Substitutions in a helical minibinder against a DUF386 protein

The target was a DUF386 domain-containing protein from Planctomycetota, or possibly one domain of it: MIVDHIKNHAKYMHLPHRILRAIEYLASTDFTFVENGQYELDGKNLVSIVNRYKTKLPEQAVWESHRKYIDVQFMAGGSERVGHISLANAPAIKSPYSSEKDVIFYEPGTEYFEAPMGTFMIFYPDDIHAPSLALGTPPTPTEVVKVVVKVAV

The starting design was a 90-residue minibinder: QPPSPEEDEEDRKIILALSQLYIRAVFLAFVLRREKRMVKRMIKEGGGGDEELRRILKRLERALKIVEAIRAILEEIIERMRERMRERQQ

The two are predicted to dock like this:
Amino acid sequence: MIVDHIKNHAKYMHLPHRILRAIEYLASTDFTFVENGQYELDGKNLVSIVNRYKTKLPEQAVWESHRKYIDVQFMAGGSERVGHISLANAPAIKSPYSSEKDVIFYEPGTEYFEAPMGTFMIFYPDDIHAPSLALGTPPTPTEVVKVVVKVAV
Amino acid sequence: QPPSPEEDEEDRKIILALSQLYIRAVFLAFVLRREKRMVKRMIKEGGGGDEELRRILKRLERALKIVEAIRAILEEIIERMRERMRERQQ
């Protein structure tokens, strides 16, 4: 897992080409001008998904991983709480791998971090993650603009 | 009268197409900036006297200027489309 502010994108110039293109796309795009939807940046090898939503309450958390794609997620607007756990410490599997959806679901982990506006996150296949969660005490749903770039392994 | 489902669907298709064009312009500007940096480096390493490289640099600068103008026009059109859609749904 990599988590950093998008302003630090120059630190990651040594990463694989498709991941670099994802980061550069995120750093150079003003998403206020981009509608919700899917955008093929390089066919199925690099797909941007732009979404606007309210963050979820903790009981709605979905813990997942992917096998065919690396997730490069970016907070273009707003902030959210994100759960993370390494596959090496995986909780029990809740739903087995679906090749159609490229997803595995897990029972909840216990560790979380905050992703403020401007944060990008790289989730590799061994990074179990639960994104889109509400911040605050008590957790308070807020609006976010989230970009997920799917990078083919 | 509130917009029909058909009108909303058509408007979404237009905005999605404009968003696609905007993203493509962003990528083209990125490529042109990278090529410009490379050509500038080649000129510097060669002592600045290569007239062919200087002509290439000027063409890249012109192309980048055009792409940035297209980005600005797309931003303006997208904002105007959104304003019209908001007004229609009130």
């Amino acid at each position: 897992m990599i988590v950093d502010h998008i302003k630090n994108h120059a630190k990651y110039m040594h990463l694989p080409h498709r991941i670099l293109r994802a980061i550069e796309y995120l750093a150079s795009t003003d998403f206020t001008f981009v509608e919700n939807g899917q955008y093929e940046l390089d066919g199925k090898n690099l797909v941007s998904i732009v979404n606007r939503y309210k963050t979820k309450l903790p009981e709605q958390a979905v813990w997942e991983s992917h096998r065919k794609y690396i997730d490069v997620q970016f907070m273009a607007g707003g902030s959210e709480r994100v759960g993370h756990i390494s596959l090496a410490n995986a909780p029990a599997i809740k739903s087995p791998y679906s090749s159609e959806k490229d997803v595995i679901f897990y029972e909840p982990g216990t560790e979380y971090f905050e992703a403020p506006m401007g944060t990008f996150m790289i989730f590799y296949p061994d990074d179990i993650h639960a994104p889109s969660l509400a911040l605050g005490t008590p957790p308070t749903p807020t609006e976010v603009v989230k970009v997920v770039v799917k990078v083919a392994v | 009268q509130p917009p029909s489902p058909e009108e909303d669907e058509e408007d979404r298709k237009i905005i999605l197409a404009l968003s696609q064009l905007y993203i493509r312009a962003v990528f083209l500007a990125f490529v042109l900036r990278r090529e410009k940096r490379m050509v500038k480096r080649m000129i510097k390493e060669g002592g600045g006297g290569d007239e062919e490289l200087r002509r290439i640099l000027k063409r890249l600068e012109r192309a980048l200027k055009i792409v940035e103008a297209i980005r600005a026009i797309l931003e303006e059109i997208i904002e105007r489309m959104r304003e019209r859609m908001r007004e229609r749904q009130q």

The site ran from a target helix carrying E24, Y25 and S28, through a loop bearing F33, V34 and E35, to strand residues Y39 and L41. The binder's first helix lay across this surface, and its second helix met the loop around F33. All structures here were modeled, and every effect on binding is a prediction drawn from them, not a measurement.

The first variant was L16G+Q20F, at two binder positions that both packed on target Y39. My guess from the model was that the pair weakened binding. F20 still lay on Y39, but G16 hardly reached it, and binder R12 lost its salt bridge to target E35. Glycine removes a packing surface and tends to destabilize helices, which may have been the cost, though the substitutions were not separated. The starting design remained the running best.

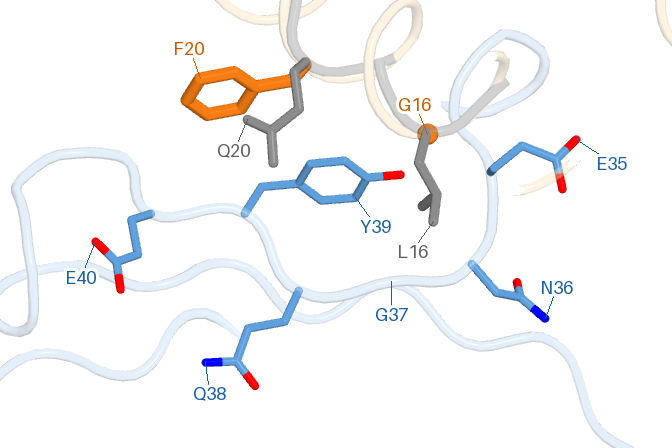
L16G+Q20F near target E35, Q38 and Y39, with old side chains in gray, new ones in orange and target residues in blue. Each close-up shows one of several predicted models, with close polar atoms joined by dashes; the description keeps to bonds found in a majority of the models.

In I23V+R37L, the isoleucine had sat against target Y25, V34 and Y39, while the arginine had no lasting contact. The predicted effect was favorable, and this became the running best. V23 kept the same partners and L37 made no steady contact. Binder F27 gained target R21 and L46, Q20 hydrogen-bonded to the backbone of target Q38, and R82 no longer lay near the like-charged target R52. Perhaps the smaller valine let the helix settle differently. The R12 salt bridge vanished here too, so it was apparently dispensable.

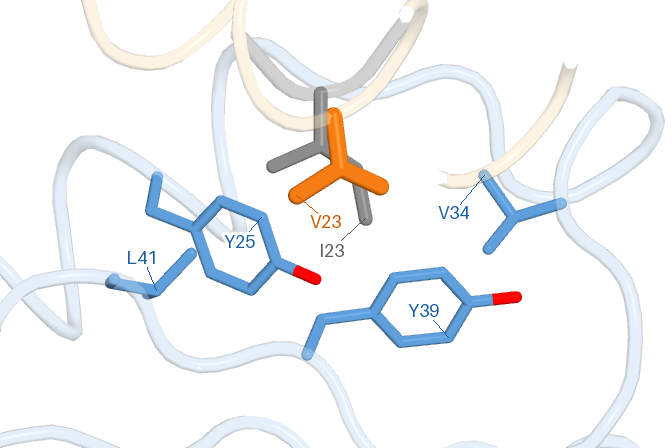
I23V among target Y25, V34, Y39 and L41.

R34K+E75Y replaced an arginine that grazed target M13 and a glutamate that packed on target F33. On a first look at the prediction, it seemed to hurt binding badly, and it was dropped. No reliable pose emerged. A tyrosine might have crowded F33, but I had no contacts from which to assign blame.

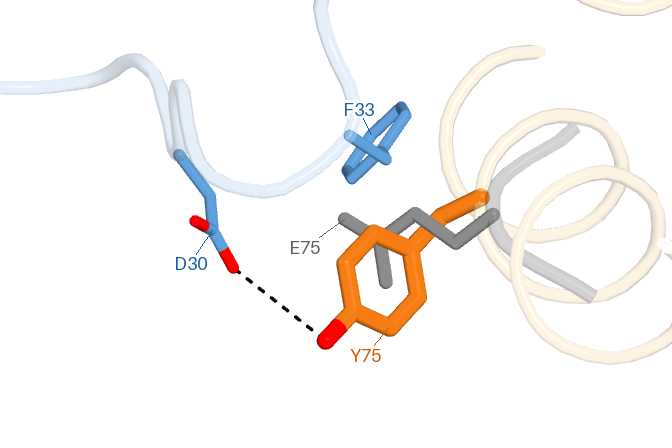
E75Y beside target D30 and F33.

Next came I15L+F27Y+F30G+R33S. I15 had rested on target E35, F27 on target R21, L41 and L46, and F30 on target R21 and E24; R33 had no steady partner. The modeled binder was likely tighter than the running best and replaced it. L15 and Y27 kept their predecessors' partners, while G30 and S33 held none. Binder L16 packed on target Y39, and R34 formed a salt bridge with target E24. Removing the ring at 30 may have opened the way to E24, though no substitution could be credited alone.

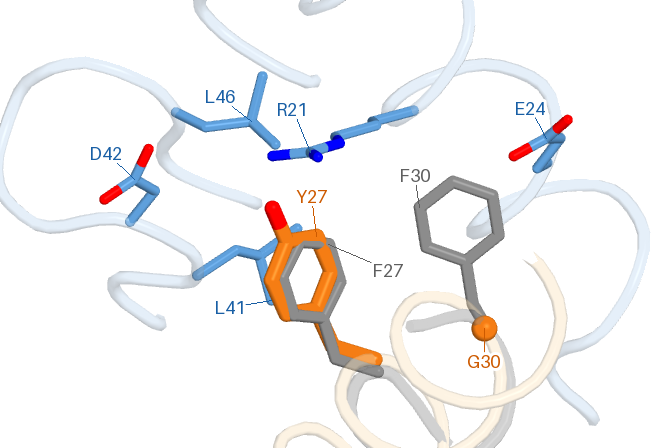
F27Y and F30G near target R21, E24, L41 and L46.

Y27H+R82N altered both helices. Y27 had packed on target R21, L41 and L46, and R82 had made a hydrogen bond to the backbone of target T32 and a salt bridge to target E35. What followed in the prediction was severe impairment, with no trustworthy pose, so the running best stayed. Histidine is a small, polar partner for leucines, and asparagine has neither the reach nor the charge of arginine. Either could have been responsible.

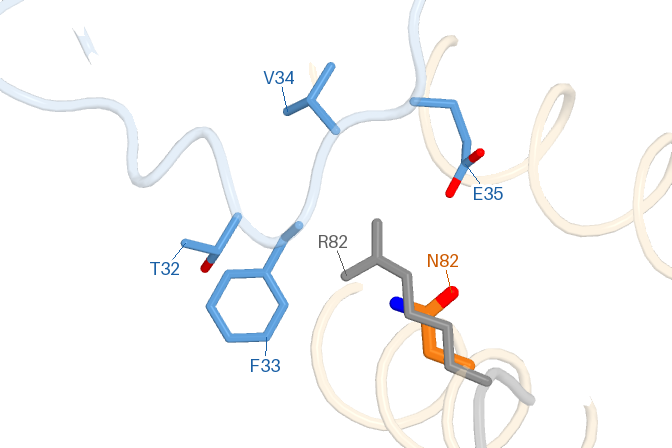
R82N near target T32, F33, V34 and E35, with the variant laid onto the earlier design's pose.

Y27F alone removed the hydroxyl from the ring lying on target R21, L41 and L46. Introducing it left the predicted affinity about where it was, and tyrosine was retained. Phenylalanine touched the same residues, so the ring seemed to do the work, and the earlier gain probably owed little to F27Y.

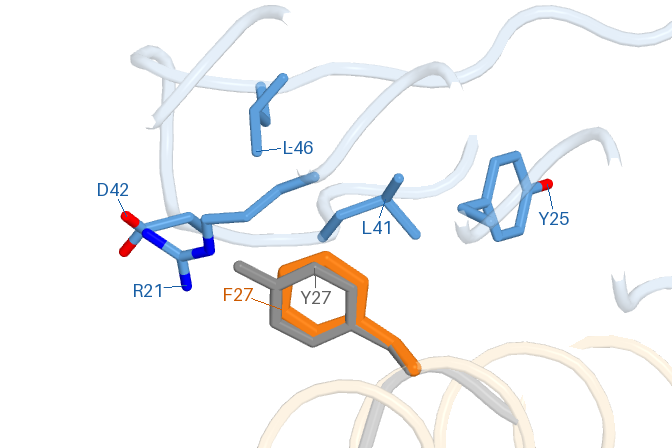
Y27F against target R21, Y25, L41 and L46.

R24M+E79R changed two marginal binder residues, R24 brushing target E40 and E79 brushing target F33. My reading of the model was that it strengthened binding, and both substitutions were carried forward. M24 had no steady contact, R79 still only skimmed F33, and binder V23 picked up target L41. These small shifts did not really explain the gain.

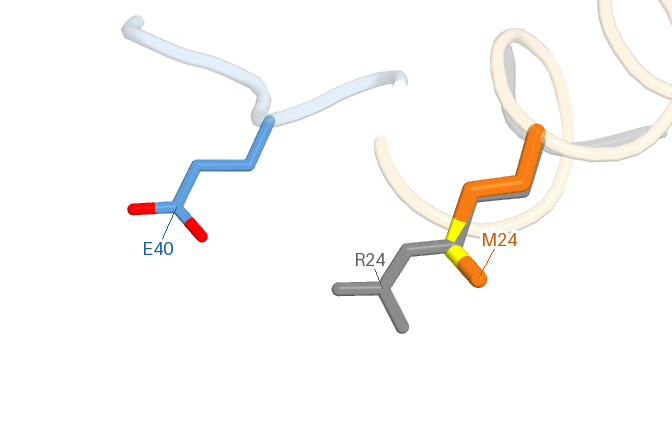
R24M next to target E40.

L16A+S19L+Q20F+I78F addressed the target's loop and strand together. L16 and Q20 had packed on target Y39, and I78 on target F33; S19 had lain against target V34 and Y39, hydrogen-bonding to the backbone of E35. The computed result was strongly unfavorable, and the variant, which had no dependable pose, was set aside. Leucine cannot make the serine's side-chain hydrogen bond and may not have fitted its space, but the other substitutions could also have contributed.

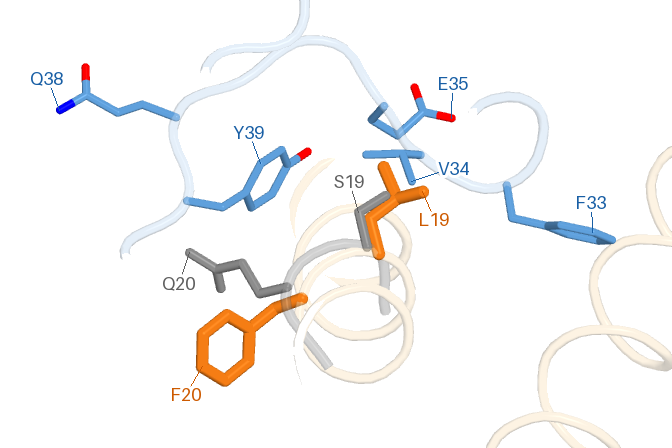
S19L and Q20F near target V34, E35 and Y39, with the variant laid onto the earlier design's pose.

V26S put a small polar side chain where valine had packed on target S28 and T29. In the model it seemed to help binding, and it gave the new running best. S26 touched only T29, and binder V23 lost target L41. However, binder S19 now packed on target E35, while R34 packed on target E24 and hydrogen-bonded to the backbone of target Y12. This gain belonged to a single substitution. I inferred that serine suited the polar end of the target helix and allowed better seating elsewhere.

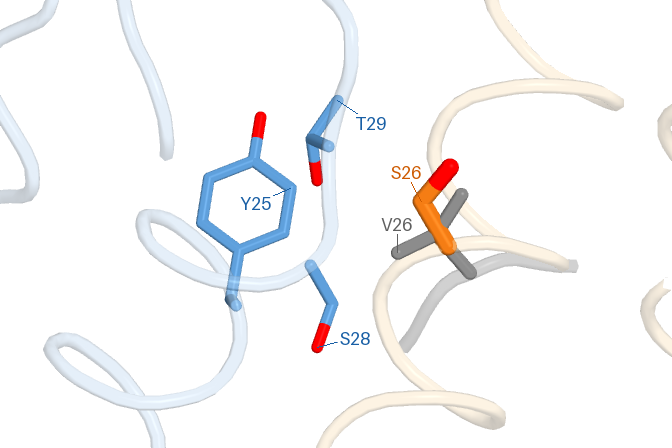
V26S beside target Y25, S28 and T29.

L16Q+M24R exchanged two hydrophobic residues, L16 on target Y39 and M24, which by now packed on target L41. The predicted binder was on par with the running best, which was kept. Q16 hydrogen-bonded to Y39, R24 to the backbone of L41, and binder Q20 to the backbone of target Q38. Polar bonds apparently made up for the lost packing without exceeding it, as often happens where they compete with water.

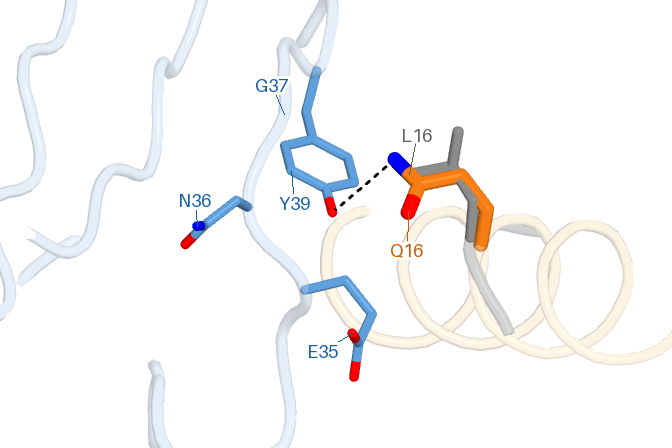
L16Q near target E35, N36, G37 and Y39.

The binder was then changed by Y22F+R41K+R71M+R79M. Y22 had packed on target F33 and V34, R41 on target M13 and R79 on target F33, while R71 hydrogen-bonded to the backbone of target S28. The computed consequence was impairment, and none of these was adopted. F22 and M79 preserved the packing, but K41 lost its hold and M71 barely met S28. Binder S26 gained a backbone hydrogen bond to S28, whereas R34 lost its bond to target Y12 and L37 left target A10. The arginines at 41 and 71 may have been securing the edges of the interface.

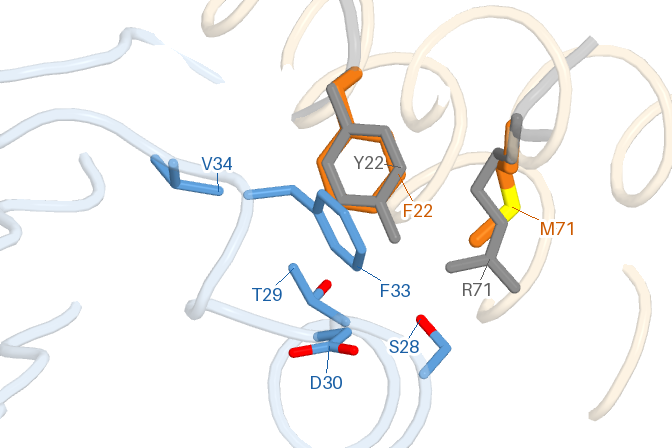
Y22F and R71M near target S28, T29, F33 and V34.

Q20R+Y27F+G30V+R34Q lay wholly in the first helix. Q20 had packed on target Y39, Y27 on target R21, Y25, L41 and L46, and G30 had grazed target E24 and S28. R34 had bonded to the target's Y12 backbone, packed on its L20 and E24, and formed the E24 salt bridge. Introducing the set left modeled affinity about the same, so the running best held. R20 kept Y39 and bonded to the target's Q38 backbone, and F27 kept the tyrosine's partners. V30 packed on target R21, E24 and Y25, and Q34 packed on and hydrogen-bonded to R21. Binder M24, L37 and M38 lost target L41, A10 and M13, respectively. Gains and losses presumably canceled, and the salt bridge appeared replaceable.

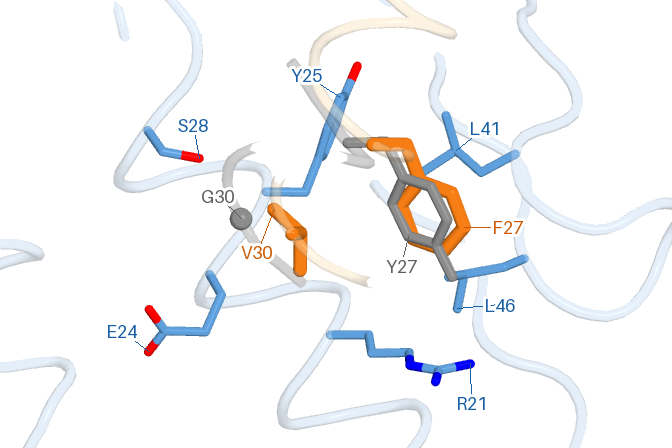
Y27F and G30V near target R21, E24, Y25 and L41.

L16Q+E76A combined a substitution at the leucine on target Y39 with one at a glutamate lacking steady contact. My guess from the prediction was that binding was unchanged, and neither was kept. Q16 again hydrogen-bonded to Y39 and A76 stayed clear of the target, supporting the idea that Y39 accepted either packing or a polar bond here.

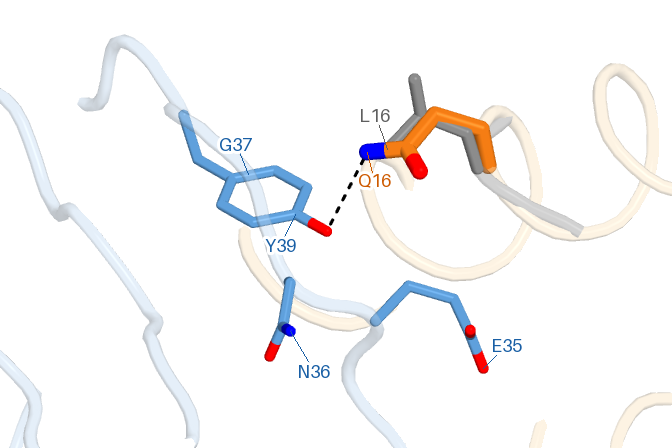
L16Q beside target N36, G37 and Y39.

M24R+E51G replaced the methionine on target L41 and a second-helix glutamate with no steady partner. No appreciable effect was predicted, and the running best stood. R24 bonded this time to the backbone of target E40, and G51 made no lasting contact. Arginine had now matched methionine in two combinations, hinting that E79R might have mattered more in the earlier pair, although it was never tested alone.

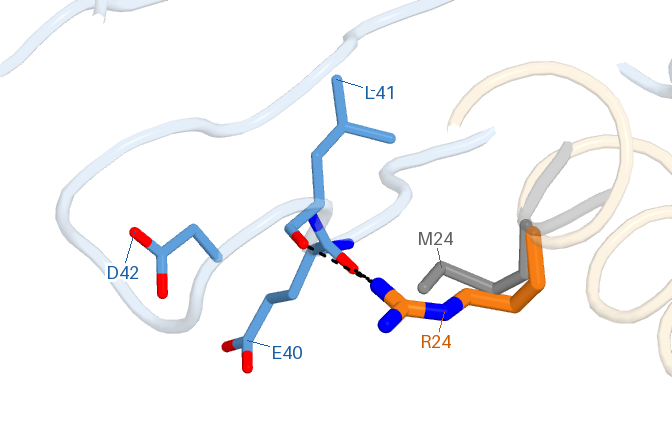
M24R near target E40, L41 and D42.

Y27F was tried again in this later background, where the tyrosine covered target Y25 as well as R21, L41 and L46. It seemed neutral for predicted binding, and tyrosine stayed. Phenylalanine reproduced every contact, again suggesting that the hydroxyl added little.

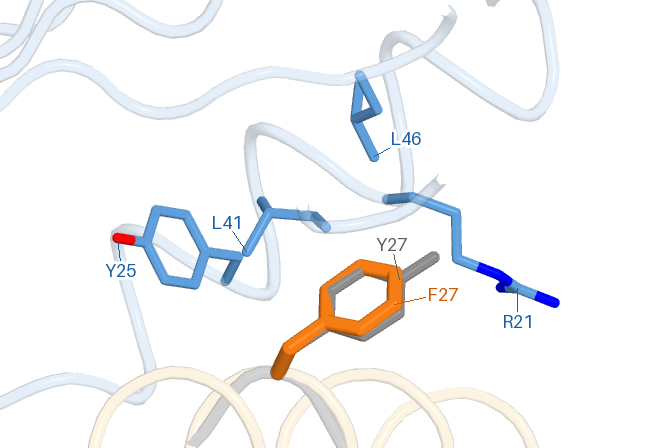
Y27F among target R21, Y25, L41 and L46.

S19W+V23E+G30D+R34V spanned the binding face. S19 had nestled against target V34, E35 and Y39 with its bond to the E35 backbone, and V23 against target Y25, V34 and Y39. G30 had skimmed target E24 and S28, and R34 had engaged target Y12, L20 and E24. The modeled binder was likely far looser than the running best, had no credible pose, and was discarded. Tryptophan probably overfilled the serine's space, E23 would have put a charge in a hydrophobic patch, and D30 would have faced E24 just as R34 was removed. Their shares could not be separated.

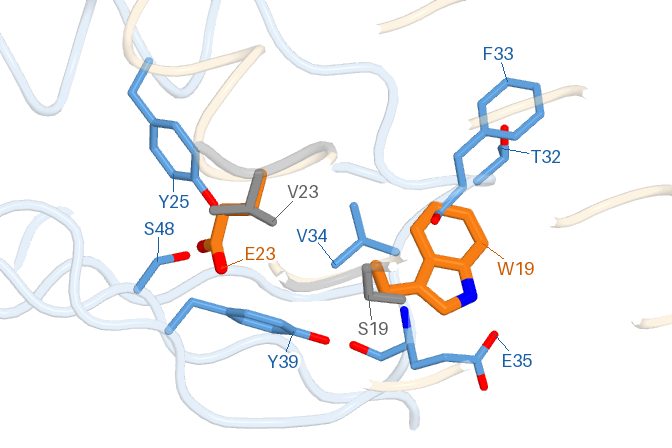
S19W and V23E near target Y25, V34, E35 and Y39, with the variant laid onto the earlier design's pose.

The best design overall was the one completed by V26S, carrying I15L+I23V+R24M+V26S+F27Y+F30G+R33S+R37L+E79R. It was predicted to bind far better than the start, with a confidently modeled interface.

Its sequence was: QPPSPEEDEEDRKILLALSQLYVMASYLAGVLSREKLMVKRMIKEGGGGDEELRRILKRLERALKIVEAIRAILEEIIRRMRERMRERQQ

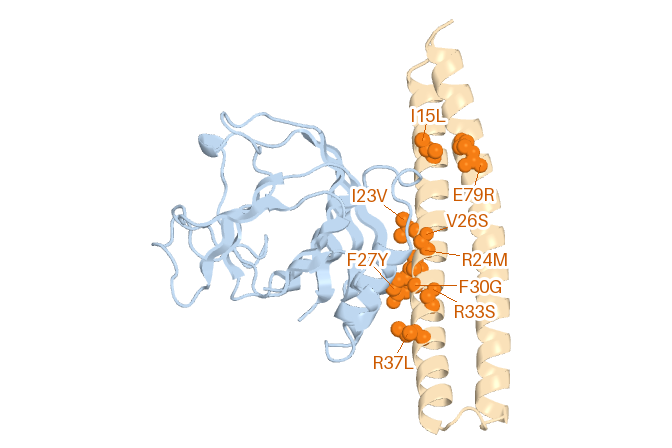
The whole final complex, with the target in pale blue, the binder in pale orange and side chains that differ from the start as orange spheres.

For this target, the predictions favored modest side chains along the middle of the binder's first helix: serine at 19 against the target's E35 backbone, valine at 23 among target Y25, V34 and Y39, and serine at 26 beside target T29. Binder position 27 took tyrosine or phenylalanine equally well over target R21, L41 and L46. Positions 16 and 24 accepted either hydrophobic packing or a hydrogen-bonding side chain, and glycine at 30 with arginine at 34 did as well as valine with glutamine in the combination tried.

The favored design also surrounded target F33 with binder Y22, E75, I78 and R79, and kept arginines at 41, 71 and 82 to reach target M13, the S28 backbone, and T32 and E35. The predictions argued, though only through combined substitutions, against bulk at 19, 75 or 78, acidic residues at 23 or 30, glycine or alanine at 16, histidine at 27, and giving up those outer arginines.